Target: acyltransferase from the Terrabacteria group (possibly one domain of it), with the sequence MRFLSSIRLIPVRLKAQYKKKQFLQNATCGQNLSVSSAAGCDSFDRQSIVIGDGCEIGAYLSAKCGARISIGNRTTIRSGLIGAAVSIVIGNDVIISNNVHIYDNNNHPTDPEQRLEMTQSGSFYGPLWAWGKSSRAPVVIEDNVWIGERSTILKGVTIGRGSIIGCDSVVTKSIPPYSVACGNPAKVVKCLK

Starting minibinder: MRTVEIEAKTLEELEEKLKKYPKQKRRIKKRLRFMHPGSKWRGNGVVIEIKEDGTFKLKLKLR

Here is the predicted structure of the unmutated complex.
Amino acid sequence: MRFLSSIRLIPVRLKAQYKKKQFLQNATCGQNLSVSSAAGCDSFDRQSIVIGDGCEIGAYLSAKCGARISIGNRTTIRSGLIGAAVSIVIGNDVIISNNVHIYDNNNHPTDPEQRLEMTQSGSFYGPLWAWGKSSRAPVVIEDNVWIGERSTILKGVTIGRGSIIGCDSVVTKSIPPYSVACGNPAKVVKCLK
Amino acid sequence: MRTVEIEAKTLEELEEKLKKYPKQKRRIKKRLRFMHPGSKWRGNGVVIEIKEDGTFKLKLKLR
């Protein structure tokens, strides 16, 4: 009886187990990791993406050559993209909502002539498309931060402990602890302490 | 089980070398859409690396 009930759920459980196994070929984690079907990652070493205990990951994580992504304990990332060319550190007890994007780099150069050279090179995989061709600076999301849906965190930003980023925000500068910030560009609108 | 190593300097060269491995070719092309120079990925018996200079380096595990 129980065995037949398990068979009816097997495709879902097998897909989830397979997804987690594939995810962990490119990342290292602690205990009790939950990975959604939308999640994925790539990295040069499995230790370049390190996730703590009790996390739920629904986003795509990419650590380019020499980069690191570190995620603490009991952190939830619903969906989105987290792309590191240097360093992205996410603390404990962080809530990152749906469709959040975090980048520690500009992806592409700000110089228009350099961009023209990129698009005219004839290859999207050529060296001019490497993230190493753009400005980069570490991102830090401290403990107990909540990032609202569809927000973007740009290079060099530290979001201080306990702070909230409102939905649909673009964070271009660091946010002090225990603050609420929103908008594009995000501004502090409230202090929680 | 054996491992085939493939190196190519362009996507066109890579596609030519992957003609012998049609199942892997299809899966590799799908994965490449998420990758950039400086990316590396492992899964489904394949290791894909795109070096920062644009060179593709792959390892295929065949049964």

All structures and effects described here come from computational prediction, so real binding may differ.

## Variant 1

What does L11->T/E49->P do to the starting binder?

Prediction: The pair is strongly deleterious, and the complex cannot be modelled reliably. Binder L11 only grazes target Y125, while E49 rests against target F44. Proline lacks a backbone NH and may disrupt the strand holding position 49. The starting design remains the current lead.

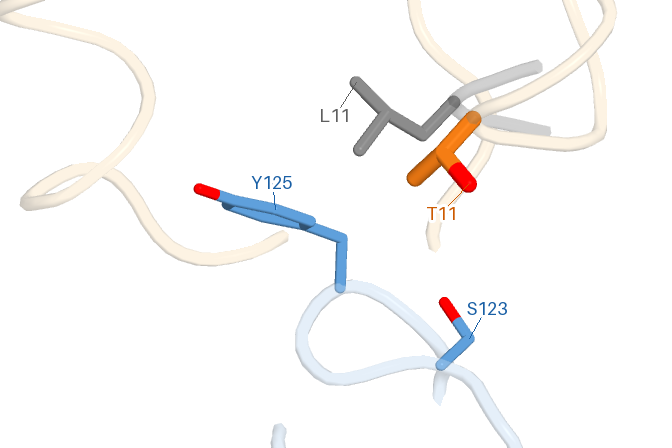
L11->T overlaid on the earlier pose near target S123 and Y125, with the old side chain gray, the new one orange and the target blue. Dashes in these pictures mark polar contacts in a single prediction; some don't hold up in repeat predictions, and the text doesn't count them.

## Variant 2

How does the binder fare with R31->W/R42->E?

Prediction: It is a far poorer predicted binder, with no dependable placement. Binder R31 hydrogen-bonds to target Y60. R42, on the second strand, reaches target N26 and the backbone of S43 and F44. Glutamate cannot donate hydrogen bonds to backbone carbonyls as arginine can, though the bulky tryptophan may also contribute.

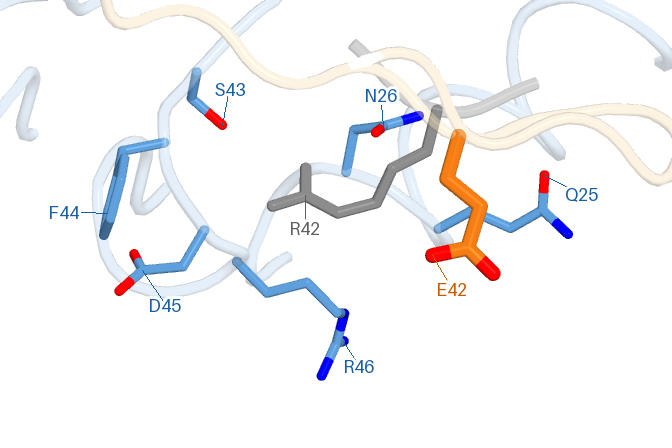
R42->E beside target Q25, N26, S43 and F44.

## Variant 3

What follows from S39->V/R42->L?

Prediction: These edits are computed to be very unfavorable, leaving the binding mode uncertain. Both remove polar groups from the binder's second strand: the S39 hydroxyl that bonds to target K64, and the R42 guanidinium. Hydrocarbon side chains cannot replace those hydrogen bonds.

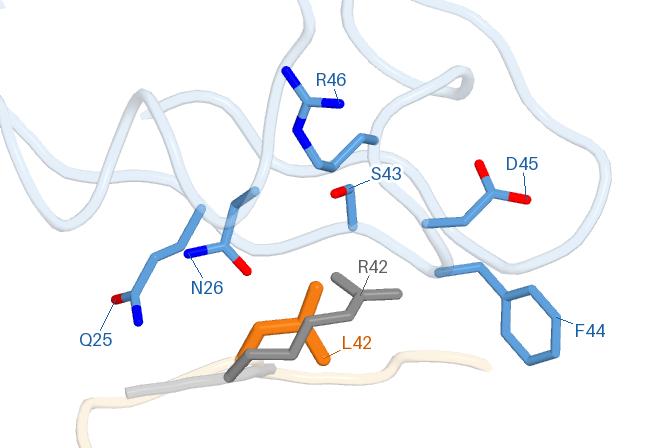
R42->L among target Q25, N26, S43 and F44.

## Variant 4

What is the effect of F34->R/G38->E?

Prediction: The pair is beneficial, and this variant becomes the current lead. On the binder's second helix, F34 hardly meets target D42 and Y60, whereas R34 lies against Y60 and makes a backbone hydrogen bond to target K64. E38 keeps glycine's backbone pairing with target C65 and adds packing there.

Binder H36 and S39 now pack against K64, although the S39 hydrogen bond and the contact of E49 with target F44 disappear. The closer fit around Y60, K64 and C65 plausibly outweighs these losses, but neither edit can be credited alone.

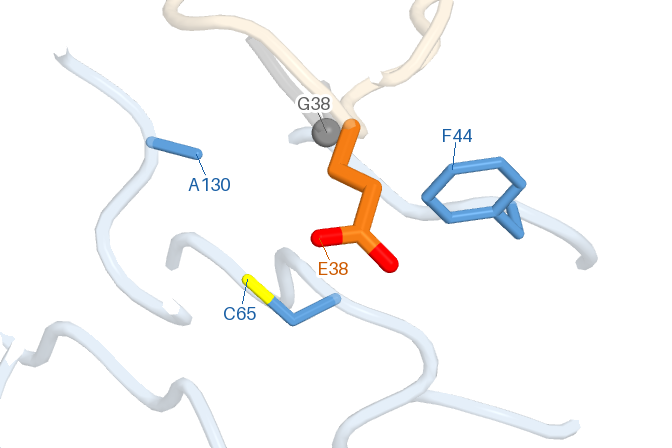
G38->E with target F44, C65 and A130.

## Variant 5

Where does M35->F/R42->M leave the design?

Prediction: It falls far behind the current lead, with no trustworthy model of the complex. Binder M35, in a loop, only brushes target Y125. Methionine at 42 offers some of arginine's reach without its hydrogen-bond donors, a likely cost beside target N26, S43 and F44.

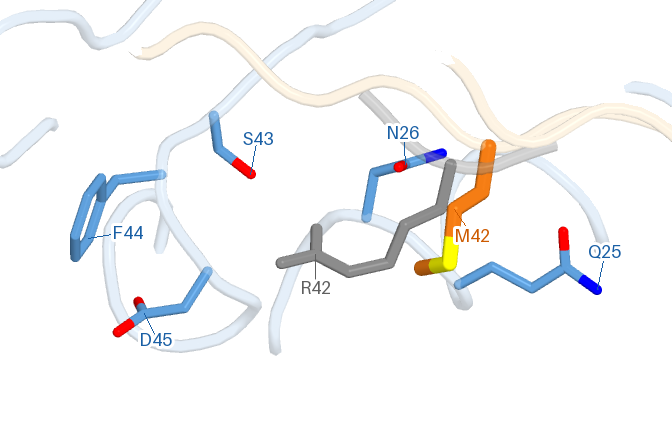
R42->M near target Q25, N26, S43 and F44.

## Variant 6

How does R42->Q/E52->S compare with the current lead?

Prediction: It is a poorer predicted binder. Binder Q42 keeps the backbone bond to target N26, packs against Q25 and bonds to its backbone, but loses arginine's other bonds to N26, S43 and F44. Glutamine may be too short to span this site. Loop position 52 scarcely contacts target P127 with either side chain.

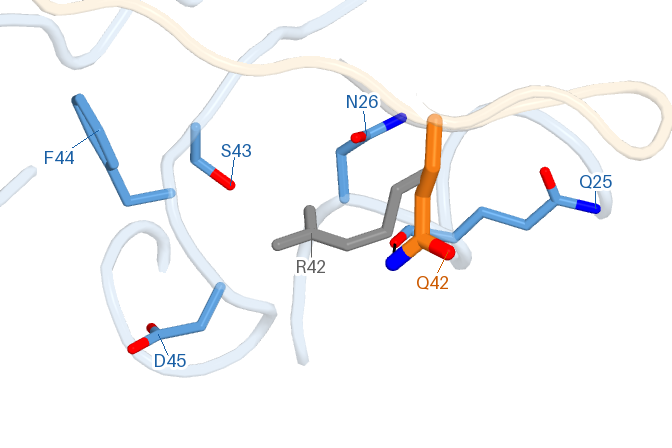
R42->Q alongside target Q25, N26, S43 and F44.

## Variant 7

What happens with R31->Q/H36->N?

Prediction: The edits are expected to help, and both are carried forward in the new current lead. Binder Q31 preserves the hydrogen bond to target Y60, so that contact does not need a positive charge. In the loop, N36 still packs against target K64 but trades histidine's contact with W131 for a hydrogen bond to the W129 backbone. This compact amide may anchor the loop better, though Q31 could share the credit.

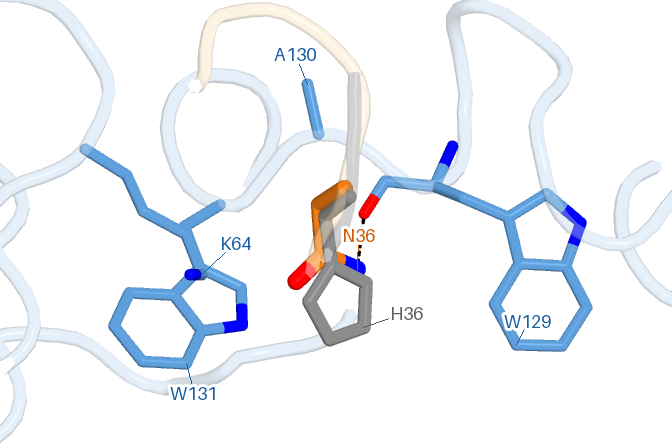
H36->N with target K64, W129, A130 and W131.

## Variant 8

What comes of Q31->A/N36->H?

Prediction: The combination is unfavorable. Binder A31 has no group to bond with target Y60 and makes no lasting contact. H36 regains packing against target W131 but gives up the W129 bond. Farther away, binder R42 and N44 lose backbone bonds to target Q22. The result suggests that the polar contacts matter more than the recovered packing.

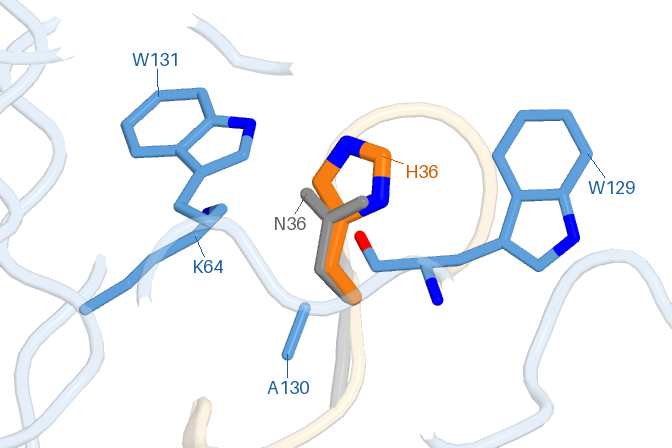
N36->H with target K64, W129, A130 and W131.

## Variant 9

How does the binder respond to N36->L/P37->E?

Prediction: The pair is expected to hurt badly, and no reliable pose emerges. Leucine cannot reproduce a side-chain bond from binder N36 to target W129. P37 nestles among target Y125, P127, W129 and A130, a largely nonpolar patch that probably suits its rigid ring better than a charged glutamate.

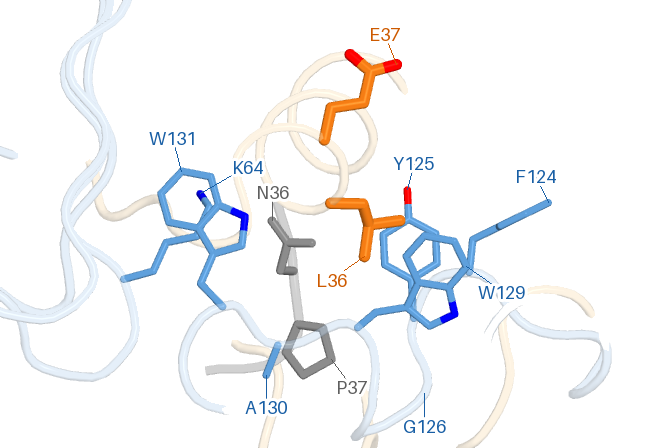
N36->L/P37->E overlaid on the earlier pose near target K64, Y125, W129 and A130.

## Variant 10

What do the edits E38->W/W41->N bring?

Prediction: They give a much poorer predicted binder whose position on the target is unresolved. Binder E38 pairs with target C65, and W41 lies against target D42. Tryptophan might crowd the first site, while asparagine offers much less packing surface at the second.

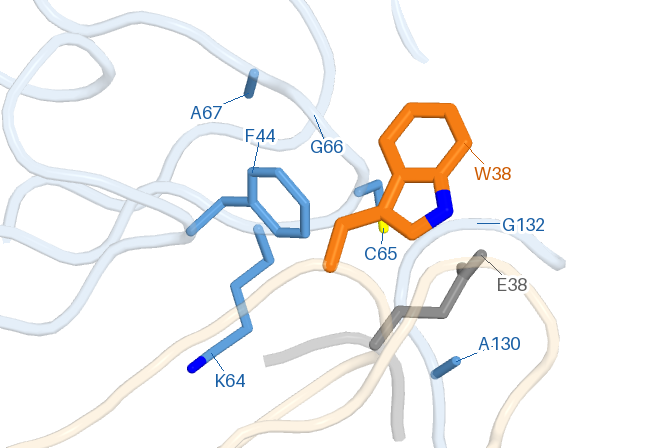
E38->W near target F44, K64, C65 and A130.

## Variant 11

What is the outcome of R33->N/S39->K?

Prediction: It is strongly deleterious, with no convincing bound arrangement. Binder R33 has only a marginal contact with target Y125. The small S39 sits against target K64, where a lysine could bring both crowding and repulsion between like charges.

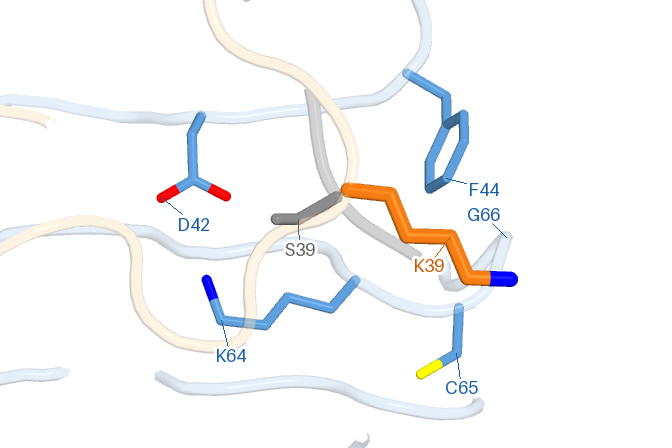
S39->K overlaid on the earlier pose near target D42, F44, K64 and C65.

## Variant 12

How does K40->G/R42->Y affect the design?

Prediction: The change is computed to be highly unfavorable, and the docking becomes uncertain. Binder K40 pairs backbone to backbone with target S43 and packs against F44. Glycine removes that packing and may loosen the strand, while tyrosine at 42 cannot match arginine's array of hydrogen-bond donors.

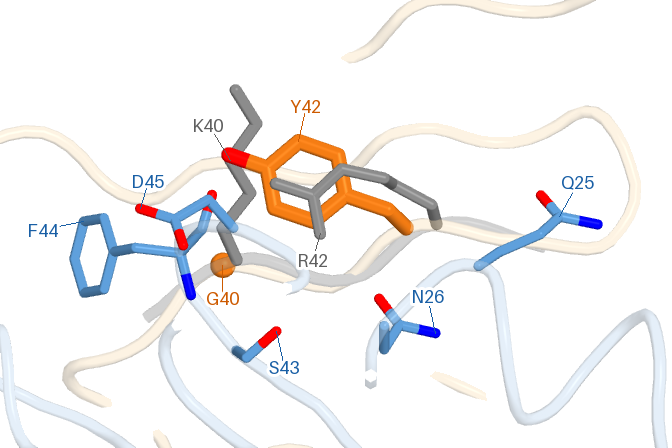
K40->G/R42->Y overlaid on the earlier pose beside target Q25, N26, S43 and F44.

## Variant 13

What results from L32->F/G54->L?

Prediction: Binding is predicted to suffer greatly, and the model finds no secure placement. Binder L32 rests on target Y125 and bonds to it through the backbone, while G54 on the fourth strand just grazes the same tyrosine. Enlarging both residues may overfill the space around it.

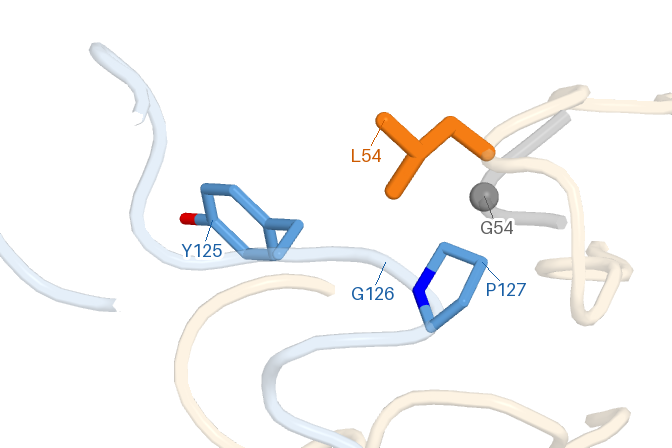
G54->L near target Y125, G126 and P127.

## Variant 14

How does L11->Q/P37->R perform?

Prediction: It is a far poorer predicted binder. Binder Q11 loses leucine's faint contact with target Y125. R37 still packs against target Y125 and W129 and bonds to the backbone of F124 and Y125, but gives up proline's contacts with P127 and A130.

The surrounding interface shifts too. Binder R34 gains a bond to target A38, and M35 and S39 engage target D42. Meanwhile, binder L32, R34 and N36 lose their bonds to target Y125, K64 and W129, respectively. Proline may be holding the loop in the shape those bonds require.

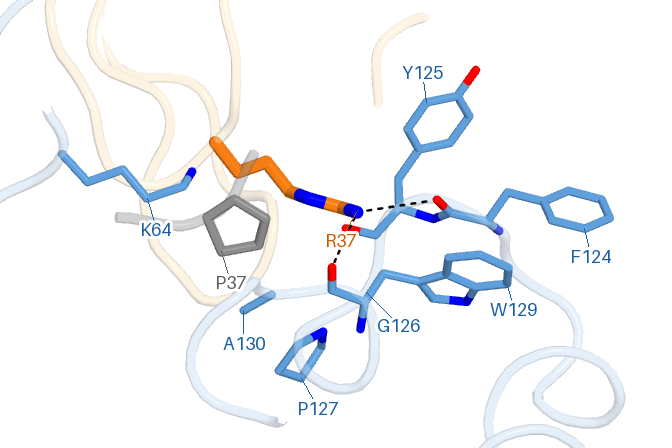
P37->R among target F124, Y125, P127, W129 and A130.

## Variant 15

What does L32->R/M35->R do?

Prediction: The pair is expected to hurt severely, leaving no credible pose. Binder L32 supplies nonpolar packing against target Y125, and M35 lightly contacts Y125 and K64. Arginines here may disturb that packing and put unwelcome positive charge near the lysine.

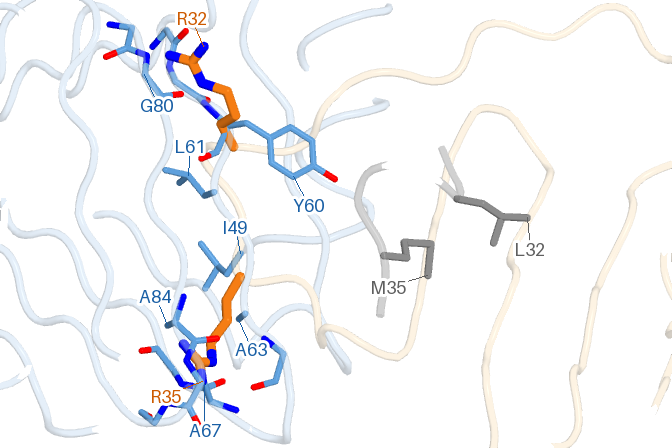
L32->R/M35->R overlaid on the earlier pose, with target residues including Y60, K64 and R68.

## Variant 16

Where does Q31->F/P37->A stand against the current lead?

Prediction: It is far less favorable, and its binding mode is unclear. Phenylalanine lacks the polar group with which binder Q31 bonds to target Y60. Alanine at 37 is nonpolar, but has neither proline's backbone restraint nor as much surface for target Y125 and W129. Either loss could be responsible.

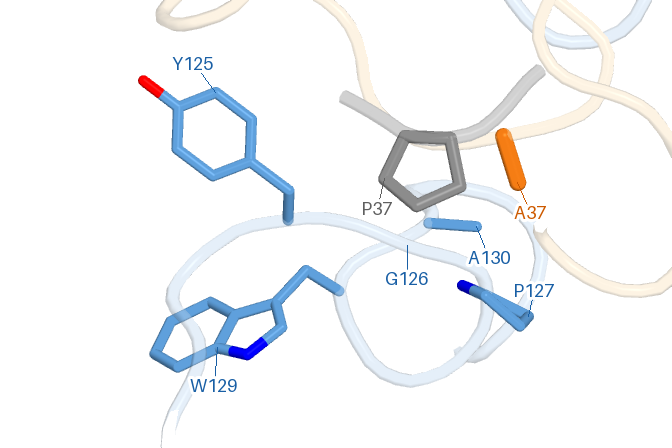
P37->A beside target Y125, P127, W129 and A130.

## Variant 17

What is the consequence of K40->L/E52->N?

Prediction: The pair is deleterious, although the contacts at the edited positions do not explain why. Binder L40 keeps the pairing with target S43 and the packing against F44, and N52 remains at the fringe of target P127.

Elsewhere, binder N36 loses its bond to target W129 and its packing against K64, and R34 loses its backbone bond to K64. New bonds from R34 to target A38, and from N36 and S39 to K64, apparently do not compensate.

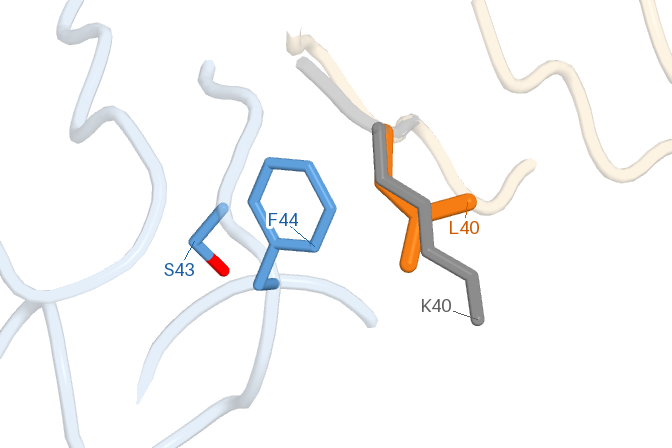
K40->L next to target S43 and F44.

## Variant 18

How does the design fare with E38->S/R42->Y?

Prediction: It is a poorer predicted binder. Binder S38 retains both contacts with target C65. Y42 packs against target Q25, N26 and F44, keeping the backbone bond to N26 and a bond to the F44 backbone, but loses those to Q22, S43 and arginine's additional bond to N26. Binder N44 also releases Q22.

New contacts of binder P37 with target G126 and W41 with target C41 seem insufficient to offset this. Because Y42 can dock here, K40->G may have contributed to the larger decline in variant 12.

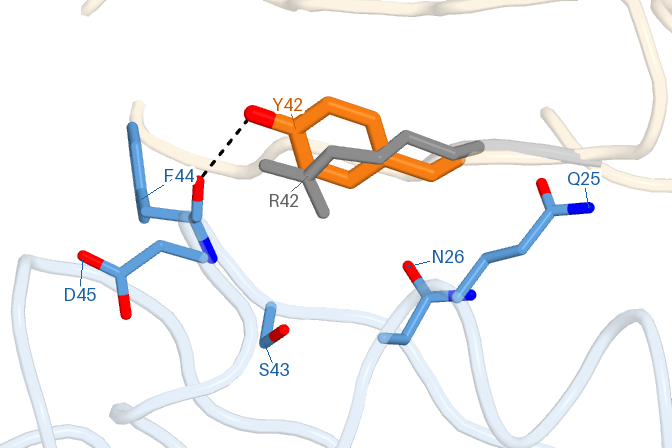
R42->Y among target Q25, N26, S43 and F44.

## What the predictions favor

The best design overall is variant 7, carrying R31->Q/F34->R/H36->N/G38->E. It is a far better predicted binder than the start, with a confidently modelled interface.

Final sequence: MRTVEIEAKTLEELEEKLKKYPKQKRRIKKQLRRMNPESKWRGNGVVIEIKEDGTFKLKLKLR

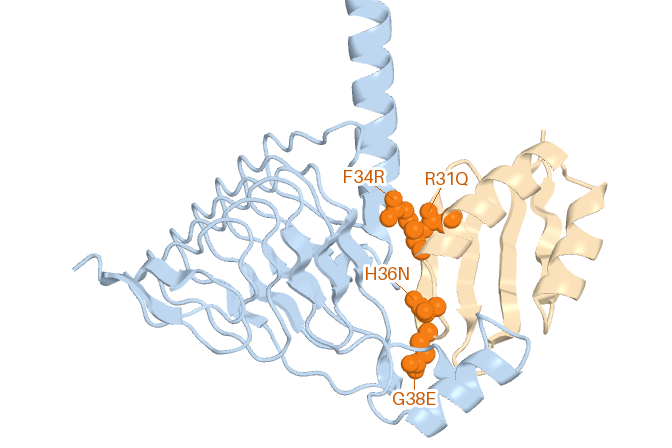
The whole final complex, with the target pale blue, the binder pale orange and the side chains that differ from the start as orange spheres.

Since all edits come in pairs, preferences at single positions are inferences. The predictions favor a binder strand whose positions 38 and 40 pair with the backbone of target C65 and S43. Along it, E38 packs against target C65, a small S39 against K64, K40 against F44 and W41 against D42. Arginine looks best at binder position 42, where its length and donors connect target N26, S43 and F44. Every variant replacing it fares worse.

On the binder's second helix, the predictions favor a hydrogen-bonding Q31 and a long R34 beside target Y60. In the following loop, they favor the compact amide of N36 toward the target W129 backbone, and a rigid P37 against Y125, P127, W129 and A130. Binder L32, I50 and F56 supply nonpolar packing around target Y125.

They disfavor stripping polar groups from binder positions 31, 36 and 42, replacing P37, adding bulk or charge at 32, placing lysine at 39, and putting glycine or proline at strand positions 40 and 49, respectively.